Interviewer: The target is the flagellar assembly factor FliW from Bacillaceae: MNITSKFLGEVEIKEEQIIHFPNGLPGFEDEKQFVILPLEENSPFAVLQSTENSHVGFVVVYPFAFHPNYAFDLPEEEIAKLEVESPKDCLTFAIMTLKEPFTDSTINLKAPIIVNVKAKCGKQLILHDTDYPIRFPLSESIGKGE

The starting minibinder is: NNDSESEFEKRLKIYRKAFKILKKIVKILREEYSEEEVREIAFGMVDQVPGPYKYVLEQILIMLLQ

Computed backbone of the complex, before any changes:
């Protein structure tokens, strides 16, 4: 099937690529079907795109690419809601705020998006018990900034 | 901004290289094995990688195997 993205134009997707967000996303609770579209080949950057609304999409990143020690515990209630049988079925994304220049862009490590690729469902979580920032710059040095 | 761009570009380069290597490994394994066997072999290889690099590789592998 073909969908339209304000970031990528027309894109052909397969039905099995669709990820269901039962509660949508904060501020976009009525958008319940998304697809993850790479921005470029072999890159940690992607678009989380509504399949039904071309104007609703979020630039996201695999946060481990820029914060390799990023880690959090998924509460048992969230494991059940996401139907997680193994952590090896789950992808983690961080929403980006784009800046000029691009290296000044920030990623939201406080509220990751968790996707169970086996169950085809996802949710944005808030990591209340962590000190991860809402705005972590891509240019930020890990292990050098002492 | 040398330190910031150098660190950003270094991490992006490492990610892209890891992605290309895993993509090639998965492609080769798919020529000989079922999807279930490919998953078991590939995760078995990644499980032996120490430290935080294991998690980066796991995320790439999950993406490649879906």
């Amino acid at each position: 099937m073909n969908i339209t993205s304000k970031f990528l134009g027309e894109v052909e997707i397969k039905e099995e690529q669709i990820i269901h967000f039962p509660n949508g996303l904060p501020g976009f609770e009525d958008e319940k079907q998304f697809v993850i579209l790479p921005l470029e080949e072999n890159s940690p950057f992607a678009v989380l795109q509504s399949t039904e609304n071309s104007h609703v999409g979020f630039v996201v990143v695999y946060p481990f690419a820029f914060h390799p020690n990023y880690a959090f515990d998924l509460p048992e209630e969230e494991i059940a809601k996401l139907e997680v049988e193994s952590p090896k079925d789950c992808l983690t994304f961080a929403i980006m705020t784009l800046k000029e220049p691009f290296t000044d862009s920030t990623i939201n490590l406080k509220a990751p998006i968790i996707v169970n690729v086996k169950a085809k469902c996802g949710k944005q979580l808030i990591l209340h018990d962590t000190d991860y920032p809402i705005r972590f710059p891509l240019s930020e040095s890990i292990g050098k900034g002492e | 901004n040398n330190d910031s761009e150098s660190e950003f570009e270094k991490r992006l380069k490492i990610y892209r290289k890891a992605f290309k290597i895993l993509k090639k490994i998965v492609k080769i394994l798919r020529e000989e094995y079922s999807e279930e066997e490919v998953r078991e072999i590939a995760f078995g290889m990644v499980d032996q990688v120490p430290g935080p690099y294991k998690y980066v590789l796991e995320q790439i592998l999950i993406m490649l195997l879906q």

Where do they meet?

Designer: Binder helix 1 lies along target residues 40–45 and Phe66, helix 2 meets target Lys88 and Asp89, and helix 3 covers target Phe64 and the strand around Leu91. All structures and outcomes here are computed, with no experimental confirmation.

Interviewer: Binder Phe8 nestles among target Phe45, Phe66, Phe102, Thr103 and Leu138. How would you categorise Phe8→Ile?

Designer: Affinity-neutral, as predicted. Isoleucine loses the three phenylalanines but keeps Thr103 and Leu138 and adds target Ser139, so a ring seems optional. We keep the starting design as the working design.

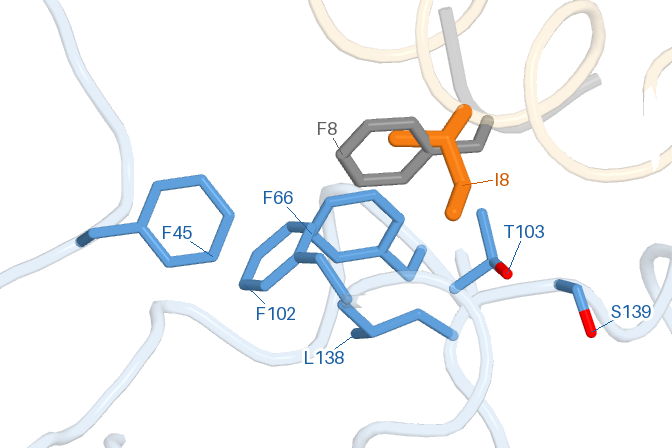
Phe8→Ile near target Phe45, Phe66 and Leu138, with the old side chain gray, the new orange and target residues blue. Only one of the repeated predictions is pictured each time, with dashes for its possible hydrogen bonds; the text counts only contacts that most of the models share.

Interviewer: Ser4 has no steady contact, while Ile62 touches target Lys88, Cys90, Leu91 and Val117. Does Ser4→Asp/Ile62→Pro change the binder's hold?

Designer: Yes, it is predicted to lose hold badly, with no reliable placement. Proline probably disrupts helix 3 and its packing, though the substitutions aren't separated.

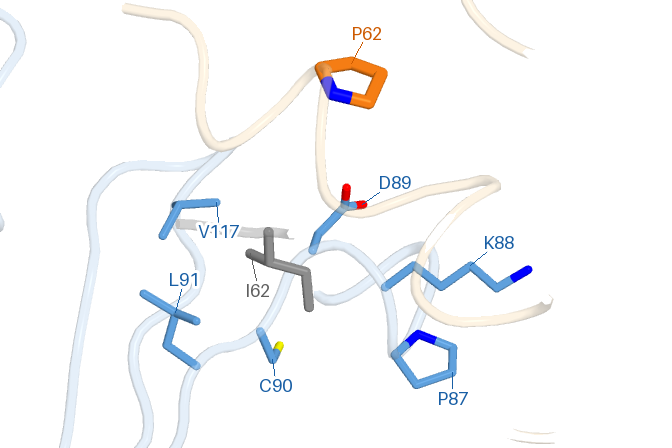
Ile62→Pro overlaid on the earlier pose, near target Leu91 and Val117.

Interviewer: Arg11 lies against target Phe66 and hydrogen-bonds to its backbone; Gln66 touches target Val117. Is binding preserved with Arg11→Glu/Ile62→Leu/Gln66→Lys?

Designer: No, predicted binding is reduced, and the pose is uncertain. Glutamate cannot donate arginine's hydrogen bond, but any of the three could be responsible.

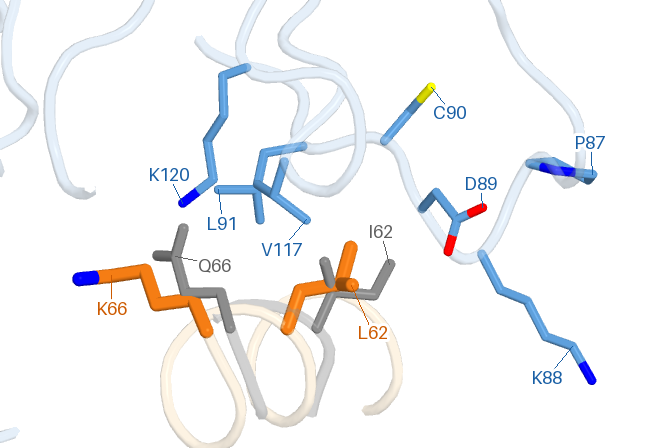
Ile62→Leu/Gln66→Lys near target Leu91, Val117 and Lys120.

Interviewer: Met63 rests on target Leu91. Verdict on Ser4→Ala/Met63→Ala?

Designer: Neutral in the prediction. Ala4 grazes target Ser139, and Ala63 grazes Tyr62 and Leu91, suggesting methionine contributed little. Neither is kept.

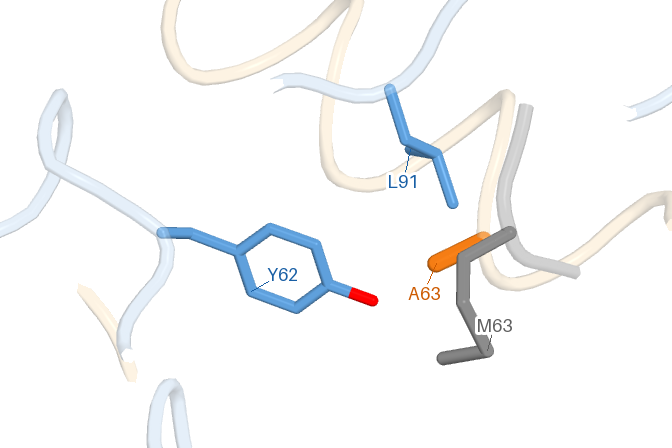
Met63→Ala beside target Tyr62 and Leu91.

Interviewer: Lys23 forms a salt bridge with target Glu41. Is Lys23→Ile a better binder, worse or equivalent?

Designer: Predicted equivalent. Isoleucine only brushes target Asn42, so the bridge looks dispensable, perhaps because water competes for it. Lysine stays.

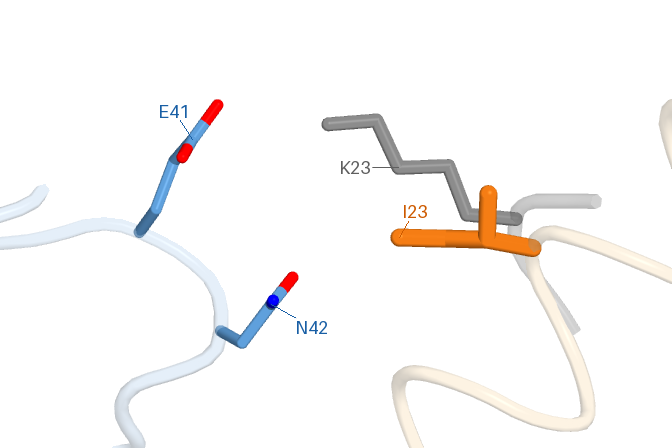
Lys23→Ile beside target Glu41 and Asn42.

Interviewer: Leu12 touches target Pro44, and Phe43 leans on target Lys88. How does Leu12→Phe/Phe43→Asp affect recognition?

Designer: Predicted recognition suffers, and no dependable pose emerges. Aspartate might pair with lysine's charge, but it gives up nonpolar packing along that side chain. This pair alone cannot assign blame.

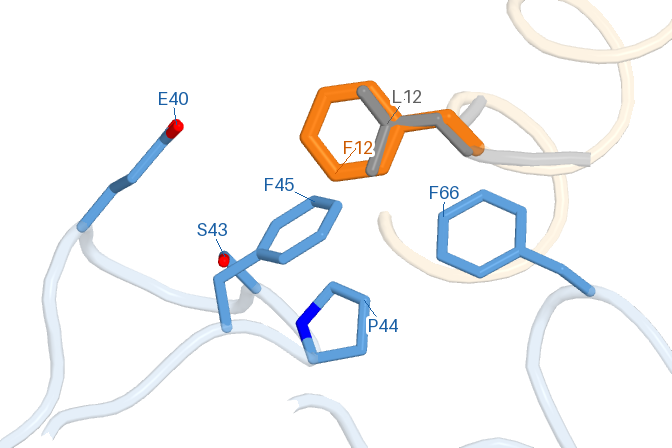
Leu12→Phe near target Pro44, Phe45 and Phe66.

Interviewer: Phe19 contacts target Asn42. How would you classify Phe19→Asn/Ile62→Asp?

Designer: Strongly affinity-reducing in the model, with no settled placement. A charge against target Leu91 and Val117 is plausibly costly, though Asn19 may contribute.

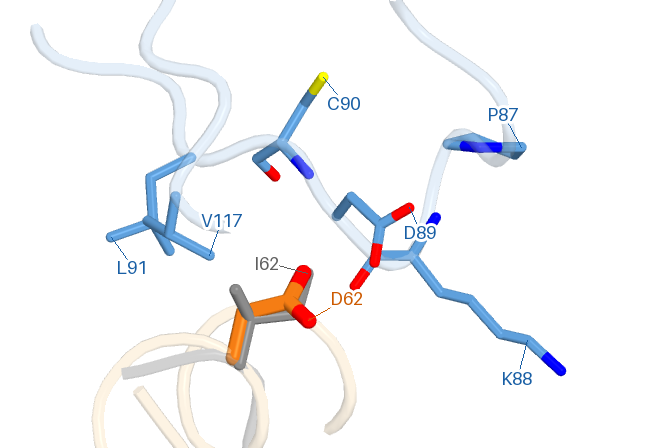
Ile62→Asp superimposed on the earlier pose, near target Leu91 and Val117.

Interviewer: Gln59 touches target Phe64 and Leu91 and hydrogen-bonds to the backbone of Cys90 and Thr92. Does Leu12→Gln/Gln59→Met hold on differently?

Designer: Yes, its predicted hold is far weaker, and its position unclear. Methionine cannot replace those hydrogen bonds, while Gln12 makes a nonpolar contact polar. Either could matter.

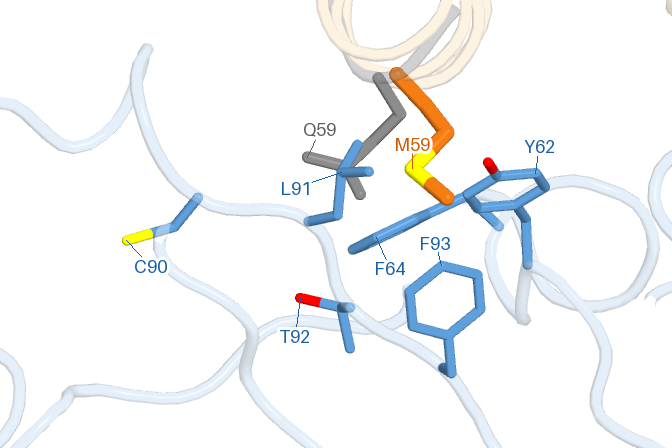
Gln59→Met overlaid on the earlier pose, near target Cys90 and Thr92.

Interviewer: Tyr55 has no steady contact, and Met63 still meets target Leu91. Does Tyr55→Asn/Met63→Phe preserve binding?

Designer: It is predicted to preserve and improve it. Asn55 reaches target Phe64, Phe63 meets target Pro38, and binder Arg11 gains target Pro68. Rings pack well against proline, but the credit belongs to the pair, which enters the working design.

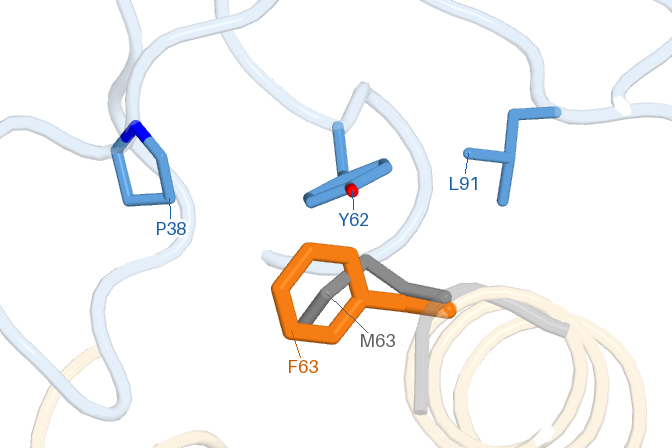
Met63→Phe near target Pro38, Tyr62 and Leu91.

Interviewer: With Arg11 now on target Phe66 and Pro68, and Phe63 on Pro38, what is the verdict on Arg11→Pro/Phe63→Tyr?

Designer: Detrimental, by prediction. Tyr63 keeps Pro38, while Pro11 keeps Phe66 but loses Pro68. Proline may strain helix 1, or the added hydroxyl may fit poorly.

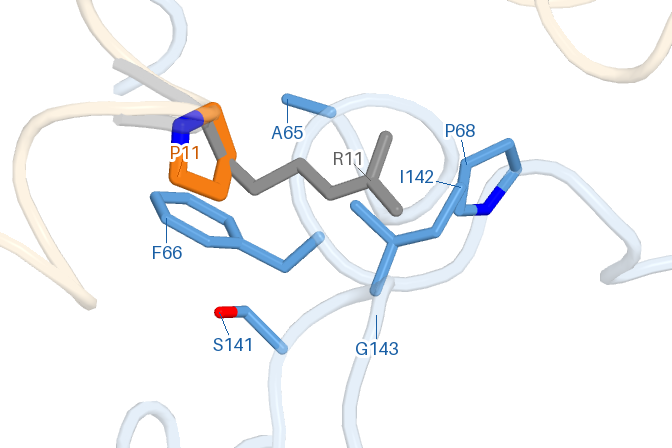
Arg11→Pro near target Phe66 and Pro68.

Interviewer: Gln59 still bonds to the target's backbone. Is Gln59→Val alone better, worse or equivalent?

Designer: A much worse predicted binder, without a trustworthy pose. Like methionine, valine lacks the amide, which suggests those hydrogen bonds anchor helix 3. Valine is also shorter and less suited to helices.

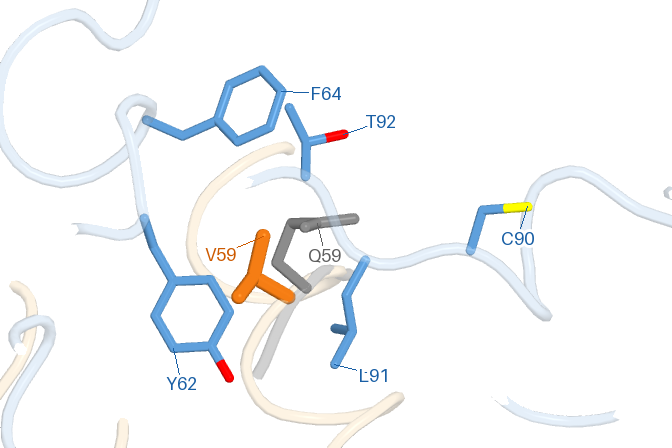
Gln59→Val superimposed on the earlier pose, near target Cys90 and Thr92.

Interviewer: Leu12 sits on target Pro44, and Tyr53 on target Pro68. What does Leu12→Phe/Tyr53→Asp do to recognition?

Designer: Predicted recognition is essentially the same, so neither stays. Phe12 adds target Phe45 and Phe66, while Asp53 scarcely reaches Pro68; the effects might cancel. Phe12 being tolerated here points toward Asp43 in the earlier loss.

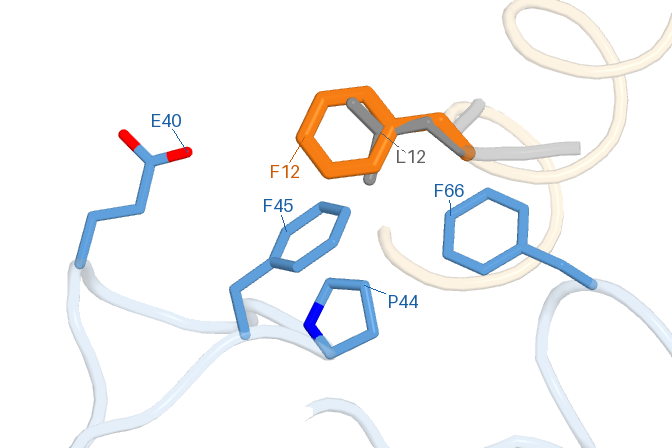
Leu12→Phe against target Pro44, Phe45 and Phe66.

Interviewer: Tyr15 lies across target Asn42, Ser43, Pro44 and Ala65. Which category fits Tyr15→Phe?

Designer: Affinity-enhancing in the prediction, and we keep it. Phenylalanine retains those neighbours and adds target Tyr62; binder Lys23 also gains a hydrogen bond to target Asn42. Removing the hydroxyl probably lets the ring settle without burying a polar group.

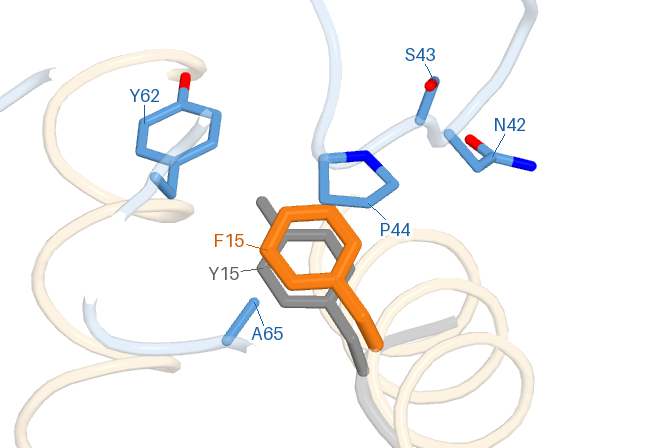
Tyr15→Phe among target Asn42, Pro44, Tyr62 and Ala65.

Interviewer: Glu7 grazes target Ser141, and Val56 contacts target Phe64. Does Glu7→Leu/Val56→Met alter the hold?

Designer: Yes, it is predicted to hold better, and both carry forward. Leu7 sits more fully against Ser141, while Met56 stays on Phe64. Closer packing or greater helix stability could explain the joint gain.

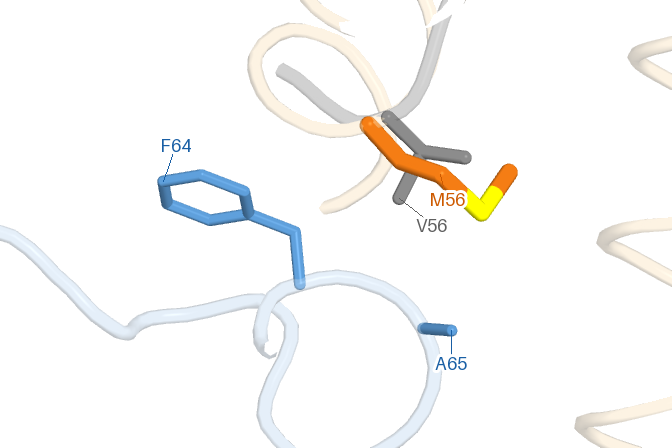
Val56→Met beside target Phe64 and Ala65.

Interviewer: Arg16 makes a salt bridge with target Glu40. Is binding preserved with Arg16→Met?

Designer: Essentially preserved, the model suggests. Methionine only skims target Glu41 and Asn42, so this bridge also seems expendable. Arginine remains.

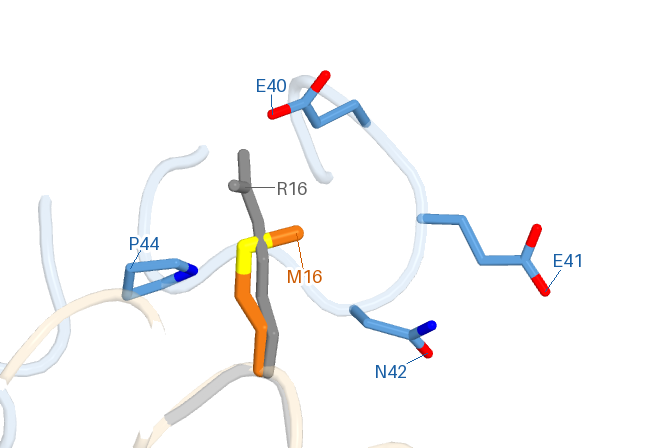
Arg16→Met near target Glu40, Glu41 and Asn42.

Interviewer: Leu12 touches target Pro44, Phe19 touches target Asn42, and Ile28 has no steady partner. Verdict on Leu12→Val/Phe19→Met/Ile28→Glu?

Designer: Predicted beneficial, and all three join the working design. Val12 contacts target Pro44, Phe45 and Phe66, Met19 keeps Asn42, and Glu28 stays off the interface. Smaller valine may let the helix sit closer, but Phe12 reached the same residues, so contacts alone don't explain the gain.

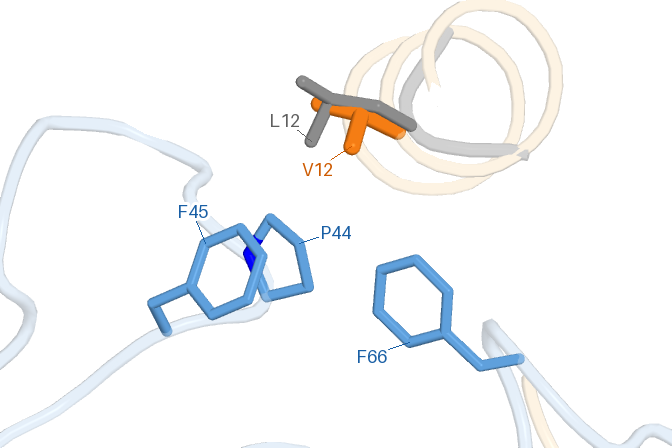
Leu12→Val against target Pro44, Phe45 and Phe66.

Interviewer: Val12 occupies that patch, Phe43 still leans on target Lys88, and Glu5 has no steady contact. How does Glu5→Arg/Val12→Tyr/Phe43→Leu compare?

Designer: Equivalent as modelled, so we leave it. Tyr12 trades target Phe66 for a hydrogen bond to Glu40, and Arg5 finds no partner. Leu43 keeps Lys88, suggesting nonpolar bulk suffices there.

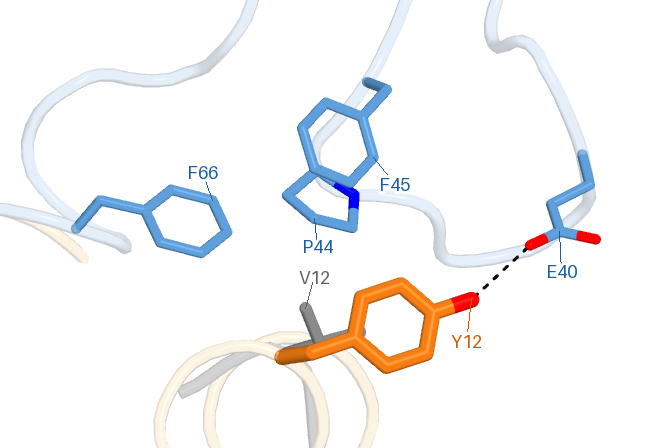
Val12→Tyr near target Glu40, Pro44, Phe45 and Phe66.

Interviewer: Arg16 now touches target Asn42 as well as Glu40, while Leu61 lacks a steady contact. How does Arg16→Met/Leu61→Val affect recognition?

Designer: It looks essentially unchanged in the prediction. Met16 keeps Asn42, and Val61 stays clear of the target. Again the salt bridge seems optional, and neither substitution is kept.

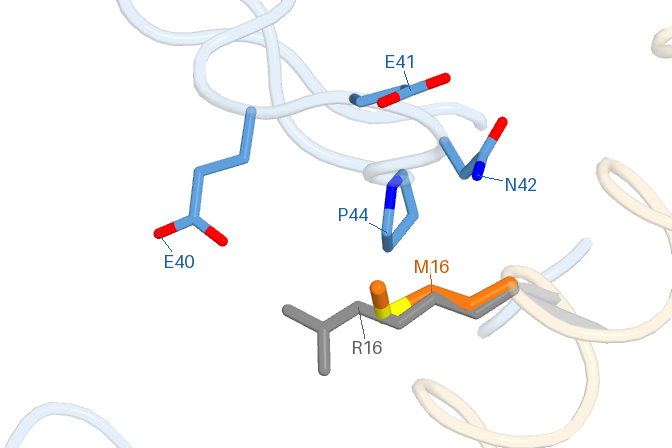
Arg16→Met beside target Glu40 and Asn42.

Interviewer: Which design comes out best overall?

Designer: The one carrying Glu7→Leu/Leu12→Val/Tyr15→Phe/Phe19→Met/Ile28→Glu/Tyr55→Asn/Val56→Met/Met63→Phe. It is predicted to bind far better than the start, with a confidently modelled interface.

Its sequence is: NNDSESLFEKRVKIFRKAMKILKKIVKELREEYSEEEVREIAFGMVDQVPGPYKNMLEQILIFLLQ

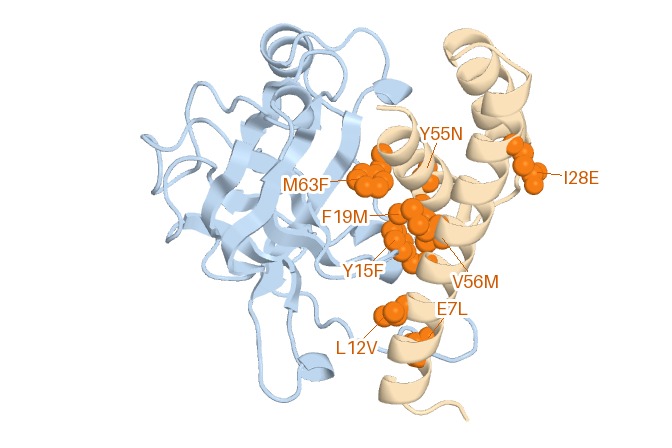
The final complex, with the target pale blue, the binder pale orange and side chains differing from the start as orange spheres.

Interviewer: So what does FliW want from a binder?

Designer: On helix 3, the predictions favor Gln59, bonding to the backbone of target Cys90 and Thr92. They also favor Ile62 against target Leu91 and Val117, although it was never changed alone. On helix 1, they favor phenylalanine over tyrosine at 15 and nonpolar residues at 8 and 12, where size is flexible. On helix 2, phenylalanine or leucine at 43 suits target Lys88.

Leu7, Met19, Asn55, Met56 and Phe63 have support only in combinations, and the salt bridges to target Glu40 and Glu41 appear optional. The predictions argue against losing the amide at 59 and, less directly, against replacing Arg11, putting proline in these helices, or placing aspartate at 43 or 62.